The target was a metal/formaldehyde-sensitive transcriptional repressor from Pseudomonadota.

Target sequence: MHTTKNKAKLLTRVRRIQGQAAALETQLDKDDDCTAVLQQITAIRGAVNGLMAAIIEDNLTAHIVKEPELKQREKDLAKVLHVI

Starting minibinder sequence: SELKEFFKRQKKKNLAKIIKLFEKLLKGDESEKELDKIIKDTVKLIRKVWENDFLIEPAENKELFEKFFN

Computed backbone of the complex, before any changes:
């Protein structure tokens, strides 16, 4: 993370996921409808994937677009490939 | 089975596209606007790979629903 703006955006995503997990816990405690539980899990999955995508986008921008040295760009790309 | 092999082929195709986009990013010959577009396209393909990893076969979907509705 290279800027306060990017950090704040990522933390906002994390806090949203925390709220969604709390809602899921409440639904399970109340024996809520199975369809509603599955919908909540699907929403959490999407939010986690969105967070991962945002981090990868920030990483590619910071280390690929703004890195002039080819060998360092190769290293940075290899790290992204490793986590996909 | 055959459904698993289909998703493996789809994953391989998307990974190959991601690698080609990475080659463009590594080369760095593009404008900042074009590099930004390439990054966004790459992220979209990565998300498709992750979605294929979470796909449930039709038979598994039926079992999942029966488990929750019984």
């Amino acid at each position: 993370m290279h800027t306060t703006k990017n950090k704040a955006k990522l933390l906002t995503r994390v806090r949203r996921i925390q709220g969604q997990a709390a809602a899921l816990e409440t639904q399970l405690d109340k024996d809520d409808d199975c369809t509603a539980v599955l919908q909540q899990i699907t929403a959490i999955r999407g939010a986690v994937n969105g967070l991962m995508a945002a981090i990868i986008e920030d990483n590619l921008t910071a280390h690929i677009v703004k890195e002039p040295e080819l060998k360092q760009r190769e290293k940075d790309l290899a790290k992204v490939l490793h986590v996909i | 089975s055959e459904l698993k092999e289909f998703f493996k082929r789809q994953k391989k195709k998307n990974l190959a596209k991601i690698i080609k986009l990475f080659e463009k990013l590594l080369k760095g010959d593009e404008s900042e606007k074009e590099l930004d577009k390439i990054i966004k396209d790459t992220v979209k393909l990565i998300r498709k790979v992750w979605e294929n990893d979470f796909l449930i076969e039709p038979a598994e979907n039926k079992e999942l629903f029966e488990k929750f509705f019984n």

All the structures and outcomes here were predicted by computation, and none was checked by experiment.

The first trial combined I39M, F68Y and F69Y. Ile39, on the binder's second helix, rested against the target's Glu57 and Leu60, while the phenylalanines, on the third helix, had no steady contact. The predicted verdict was reduced binding. The variant could not be placed reliably on the target, so its contacts were unknown, but flexible methionine may have fitted less snugly than branched isoleucine. The starting design remained the parent, the best so far and the basis for the next trial.

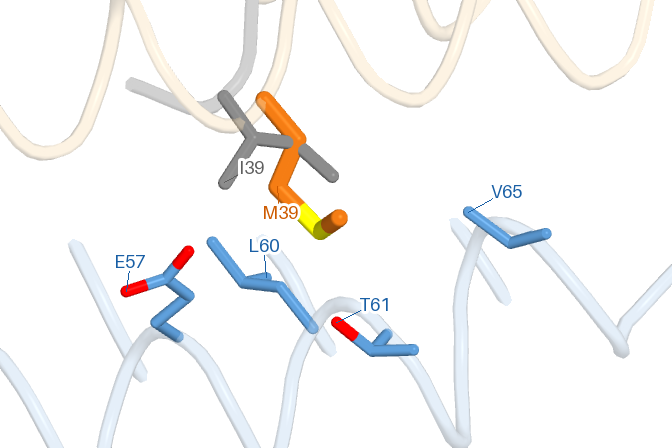
I39M is shown with the old side chain in gray, the new one in orange, and target residues Glu57, Leu60, Thr61 and Val65 in blue. In every panel, a dashed line is a polar contact in that particular model; the text follows the consensus of the predictions, so the two can differ.

Next came L26R, T42Y and I46Y. Leu26, on the first helix, nestled among the target's Leu70, Arg73, Glu74 and Leu77, with a backbone hydrogen bond to Arg73. On the second helix, Ile46 met target Ile84, and Thr42 had no regular partner. Our calculations indicated that these edits disfavored complex formation. No dependable structure emerged. Arginine may have been repelled by Arg73, or the tyrosines may have been too bulky.

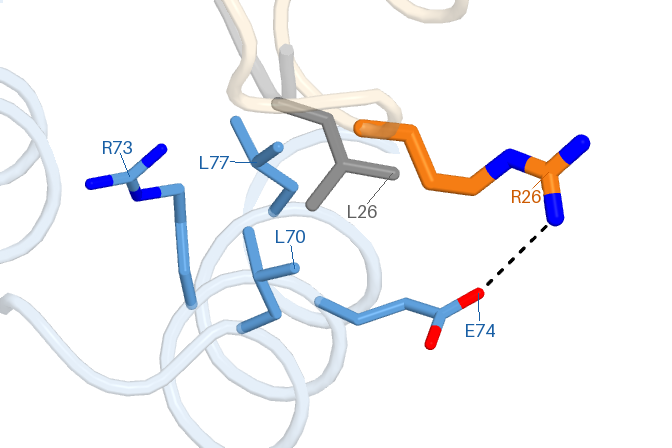
L26R is shown with target Leu70, Arg73, Glu74 and Leu77.

Trial three made L26D, K27E and F65W, replacing that same leucine, a neighboring lysine that grazed target Arg73, and a third-helix phenylalanine without lasting contact. The set appeared detrimental to predicted binding. The binding mode was uncertain, though putting a charged aspartate beside the target's leucines could have been costly.

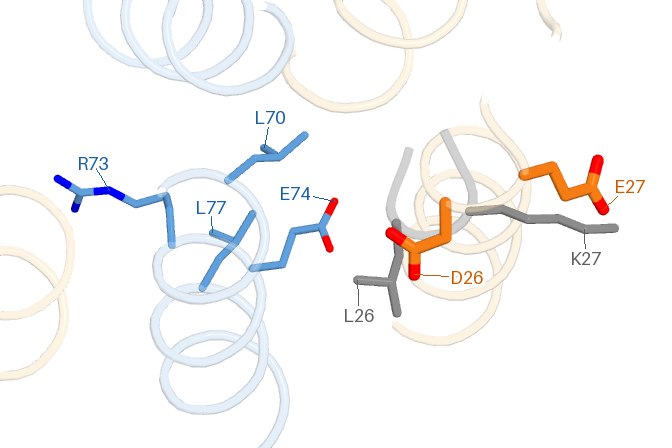
L26D and K27E appear beside target Leu70, Arg73, Glu74 and Leu77.

Trial four brought L15K, L25K and I46L. On the first helix, Leu15 brushed target Ile84 and Leu25 leaned on target Ile64; Ile46 also lay against Ile84. According to the prediction, the edits made the binder worse at holding the target. There were no trustworthy contacts to inspect, but trading leucines for lysines plausibly removed useful hydrophobic surface.

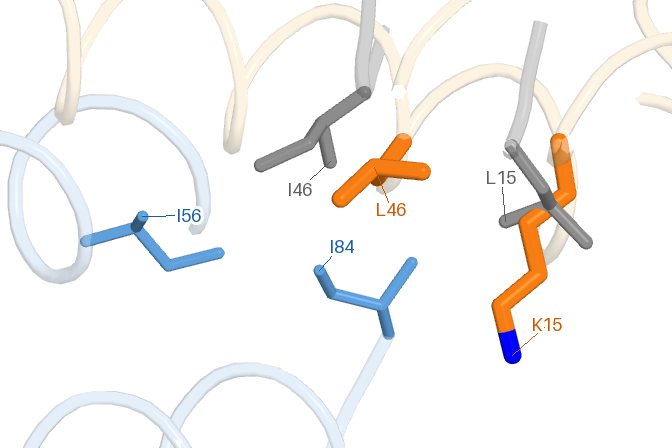
L15K and I46L are overlaid on the parent's pose, near target Ile56 and Ile84.

Let's talk about K27D, I39A and V43Q. Lys27 skimmed target Arg73, Ile39 met Glu57 and Leu60, and Val43, a turn further along the second helix, touched target Ala53 and Glu57. These edits hurt predicted binding and left the binder's position unresolved. Shortening one nonpolar side chain and making the next polar may have weakened that helix's binding face.

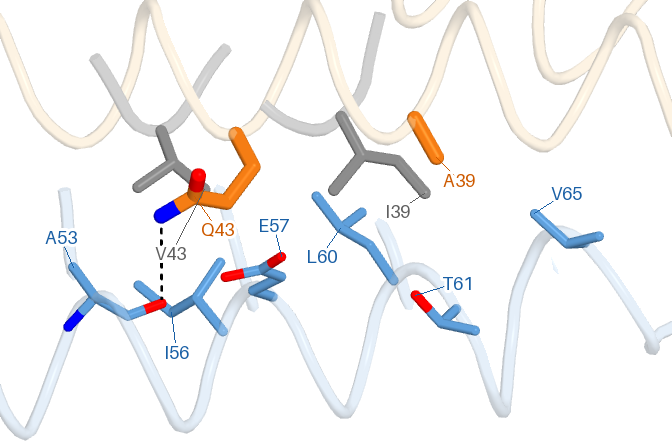
V43Q and I39A are shown with target Ala53, Ile56, Edge residues Glu57 and Leu60, Thr61 and Val65.

Trial six, still on the starting design, joined I18A, L26F and L64E. Ile18, on the first helix, just reached target Ile84, Leu26 sat between target Leu70 and Leu77, and the binder's third-helix Leu64 had no stable contact. The computed verdict was weaker binding. No convincing complex was found. A rigid ring may have crowded position 26, although either companion edit could have been responsible.

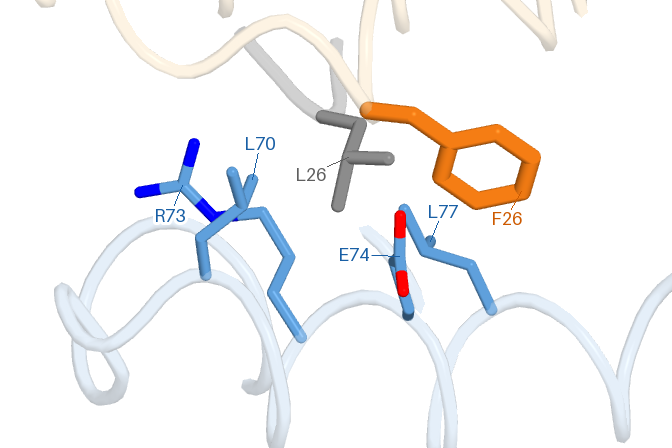
L26F is drawn among target Leu70, Arg73, Glu74 and Leu77.

Then came L25H, L35V and R47K. Leu25 touched target Ile64; on the second helix, Leu35 grazed target Val65 and Arg47 lay over target Ala53. Our calculations indicated that the combination made complex formation less favorable. The geometry was unclear, but polar histidine was perhaps a poor substitute for leucine against a hydrophobic patch.

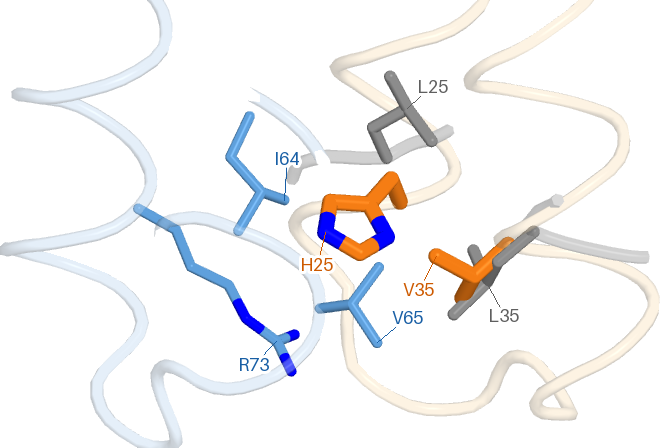
L25H and L35V appear with target Ile64, Val65 and Arg73.

Trial eight introduced L15V, F22V and W50Y. Leu15 had only its light touch on Ile84. Phe22, on the first helix, pressed against the target's Leu77, Val80 and Leu81, and Trp50, on the second, covered target Asn49, Met52, Ala53 and Ile56. In the model, the edits appeared harmful to binding. No clear arrangement resulted, and the smaller side chains may have left those surfaces poorly covered.

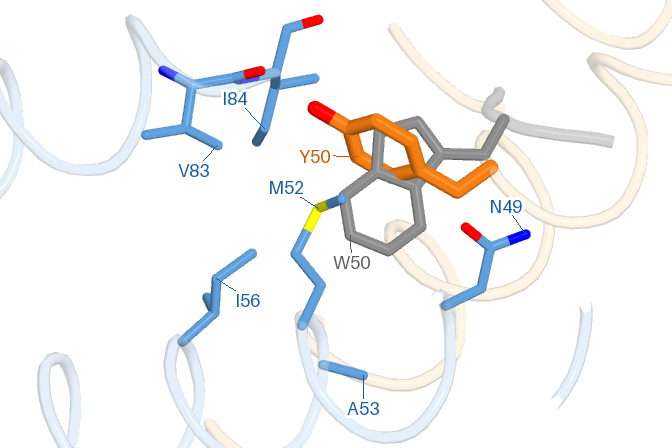
W50Y is shown with target Asn49, Met52, Ala53, Ile56, Val83 and Ile84.

Trial nine used F22Q, L35F and V43L. Phe22 occupied the patch around target Val80, Leu35 brushed Val65, and Val43 met Ala53 and Glu57. According to the prediction, this binder held the target less well. Its placement was uncertain. Glutamine seemed ill suited to the nonpolar patch, though the larger residues at 35 and 43 could also have fitted badly.

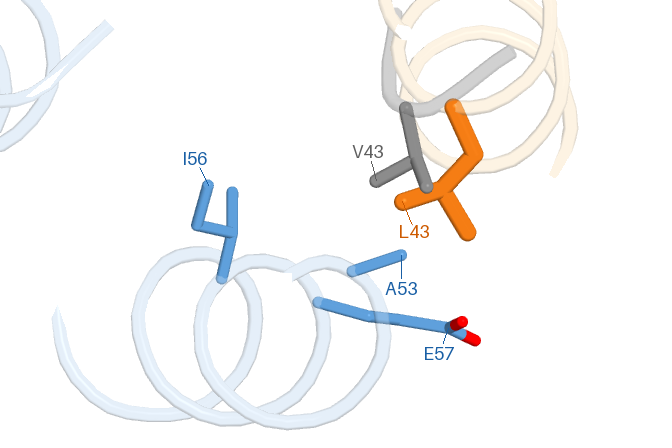
V43L is superimposed on the parent's pose beside target Ala53, Ile56 and Glu57.

Let's turn to F22A, K40N and W50Y. These replaced the aromatic rings facing target Leu77 and Met52, along with second-helix Lys40, which formed a salt bridge to target Glu57. They hurt modelled binding, and no reliable complex emerged. Asparagine could not supply lysine's charge, and alanine offered little surface, so both electrostatics and packing probably suffered.

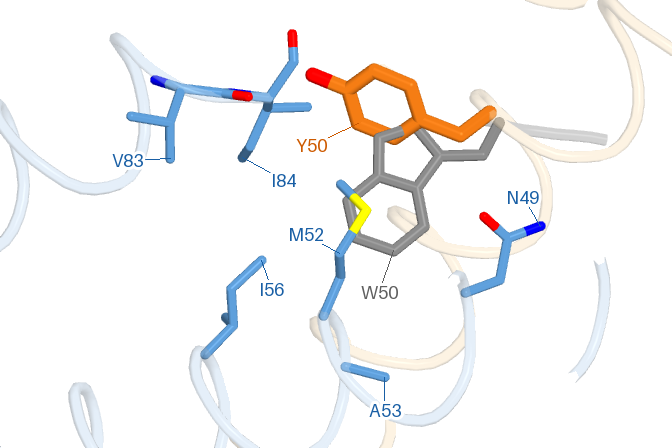
W50Y is laid onto the parent's pose with target Asn49, Met52, Ala53, Ile56, Val83 and Ile84.

Trial eleven grouped L26Q, I39M and W50Y, at positions that touched the target around Leu70, Leu60 and Met52, respectively. The predicted verdict was reduced binding, again without interpretable contacts. Every variant carrying I39M or W50Y had fared worse, which suggested that the original shapes mattered, although neither edit was tried alone.

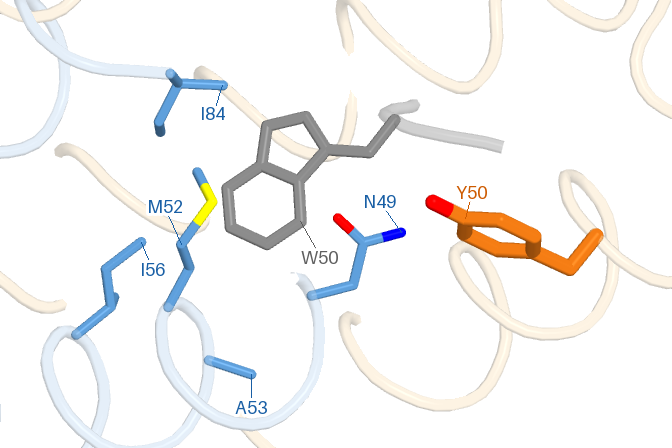
W50Y is overlaid on the parent's pose near target Asn49, Met52, Ala53, Ile56 and Ile84.

Trial twelve made L26A, F65S and K67I. Leu26 lay among target Leu70, Arg73, Glu74 and Leu77, whereas Phe65 and Lys67, on the third helix, had no steady partners. Our calculations indicated that these edits favored complex formation, and all three passed into the new parent.

Ala26 gave up the leucine's packing but kept the backbone hydrogen bond to Arg73. Ser65 touched target Leu81 and hydrogen bonded to His82, while Ile67 made no lasting contact. Elsewhere in the binder, Ile19 reached Leu81, Leu25 moved from target Ile64 to Val65, and Ile39 lost Glu57. A small, helix-friendly alanine may have let the binder settle in a way that larger or polar replacements did not, but the serine's new contacts could equally have explained the gain.

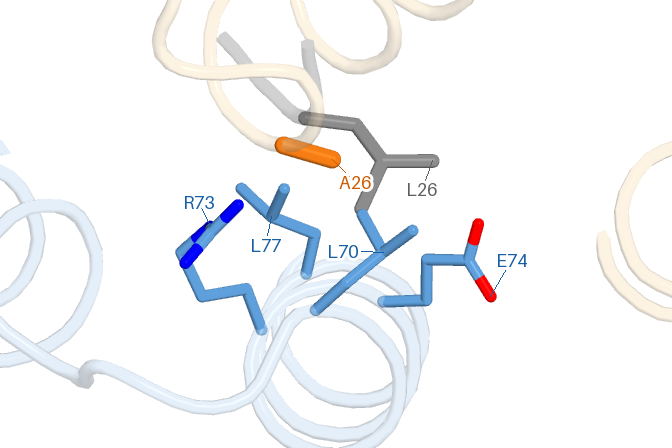
L26A is shown beside target Leu70, Arg73, Glu74 and Leu77.

That parent then received I19V, L25A and N61S. On the first helix, Ile19 touched target Leu81, and Leu25 touched Val65 and Leu77. Asn61, in a binder loop, hydrogen bonded to the backbone of target Ile84. The edits appeared detrimental to computed binding and were dropped.

Val19 still met Leu81, and Ala25 shifted to target Ile64 and made a backbone hydrogen bond to Arg73, while Ala26 lost its own. Ser61 had no steady contact, and Ile39 left Val65. Fresh contacts, including Phe22 with target Leu60, apparently did not compensate for losing the leucine's bulk or the loop's hydrogen bond.

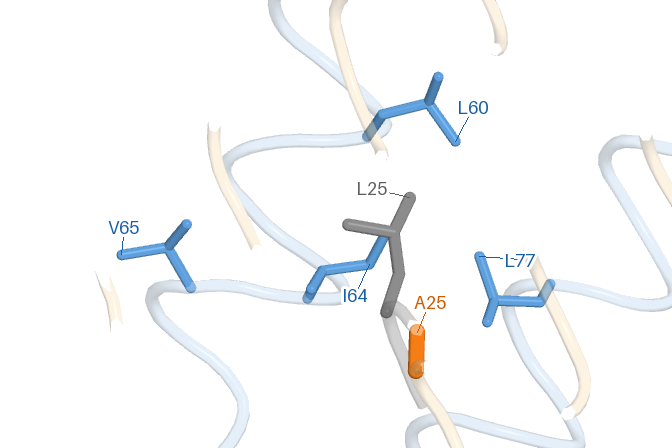
L25A appears with target Leu60, Ile64, Val65 and Leu77.

Trial fourteen placed L35T, V43I and P58V along the second helix. In this parent, Val43 touched target Glu57, and neither Leu35 nor Pro58 had a regular contact. According to the prediction, the edits made the binder far better at holding the target, and the variant became the parent.

Thr35 now rested on target Val65, and Ile43 reached Ile56 as well as Glu57. The binder's Ile39 gained target Thr61, and Ile67 gained target Leu38. Unlike the glutamine and leucine tried at 43, isoleucine kept valine's branching next to the backbone while extending its nonpolar reach, which may have suited this site. Removing proline might also have steadied the helix. No single edit could be given the credit.

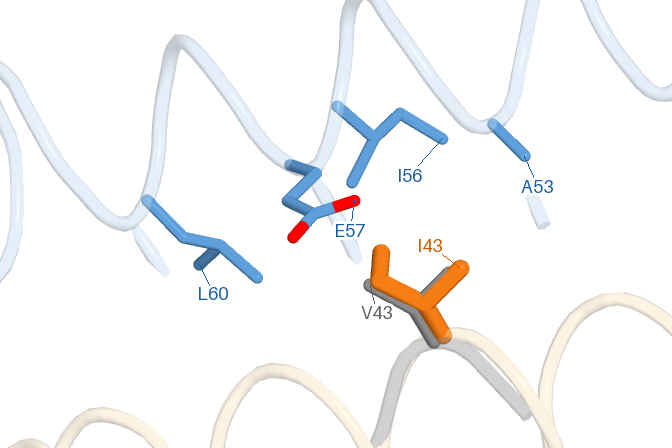
V43I is drawn with target Ala53, Ile56, Glu57 and Leu60.

Let's consider N14H, I19K and T42A. Asn14, on the first helix, had no stable contact, Ile19 lay against target Leu81, and Thr42 grazed target Leu60. The edits left predicted binding about the same, so the parent stayed. None of the new side chains engaged the target consistently, although the binder's Phe54 picked up the target's own Thr42. Ile19's contact was perhaps dispensable, or its loss was offset.

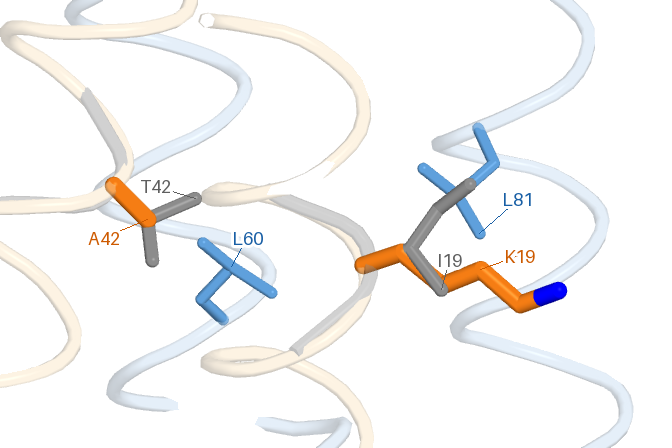
I19K and T42A are shown with target Leu60 and Leu81.

Trial sixteen combined I18L, F54W and L64I. Ile18 brushed target Leu81 and Ile84, Phe54 on the second helix lay against target Arg45, and Leu64 just reached target Leu38. The modelled verdict was reduced binding, and the parent was kept. Leu18 and Trp54 retained their predecessors' partners, while the binder's Ile64 had no steady one. Farther away, Ile19 lost Leu81, Leu25 lost Val65 and Ile39 lost Thr61. The new shapes may have nudged the whole binder, but the contacts did not reveal which edit was responsible.

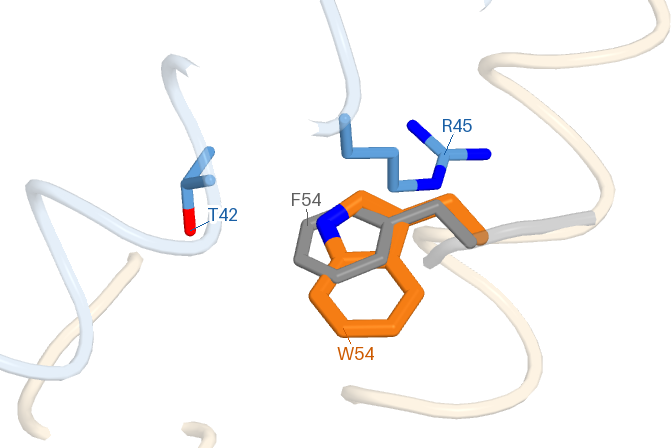
F54W appears beside target Thr42 and Arg45.

The best design overall came from trial fourteen. It carried L26A, L35T, V43I, P58V, F65S and K67I, had a confidently modelled interface, and was predicted to bind far better than the start.

Final sequence: SELKEFFKRQKKKNLAKIIKLFEKLAKGDESEKETDKIIKDTIKLIRKVWENDFLIEVAENKELSEIFFN

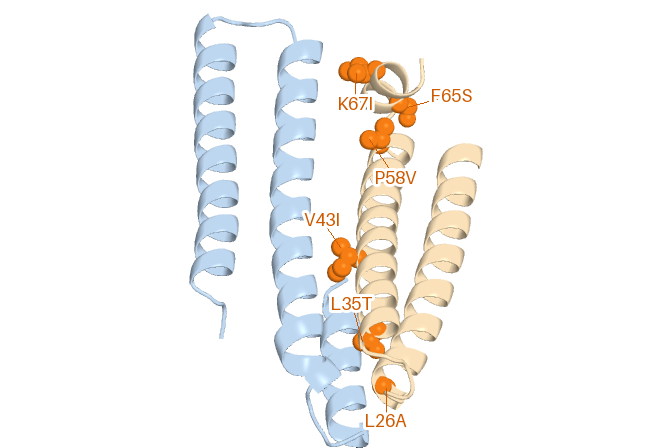
The whole final complex shows the target in pale blue, the binder in pale orange, and side chains that differ from the start as orange spheres.

So what did this target want? The predictions favored a largely hydrophobic face laid along its helices. On the binder's first helix, that meant aromatic Phe22 against target Leu77, Val80 and Leu81, aliphatic Leu25 against Val65 and Leu77, and a small residue at 26, with backbone hydrogen bonds from positions 26 and 27 to Arg73.

On the second helix, they favored branched side chains: Thr35 at target Val65, Ile39 at Leu60, Thr61 and Val65, Ile43 at Ile56 and Glu57, and Ile46 and Val49 at Ile84. The broad ring of Trp50 covered the patch around target Met52, and Phe54 met Arg45. Complementary charges accompanied this packing, with binder Lys40 paired to Glu57 and binder Glu51 to Arg45. The third helix added nonpolar Ile67 against target Leu38, while Ser65's earlier contacts were no longer among the steady ones.

The predictions disfavored combinations that shrank the aromatics at 22 or 50, replaced Leu25 or Ile39, put glutamine at 22 or 43, or placed a charged, polar or aromatic side chain at 26. Because the edits always came in groups, each of these preferences remained an inference.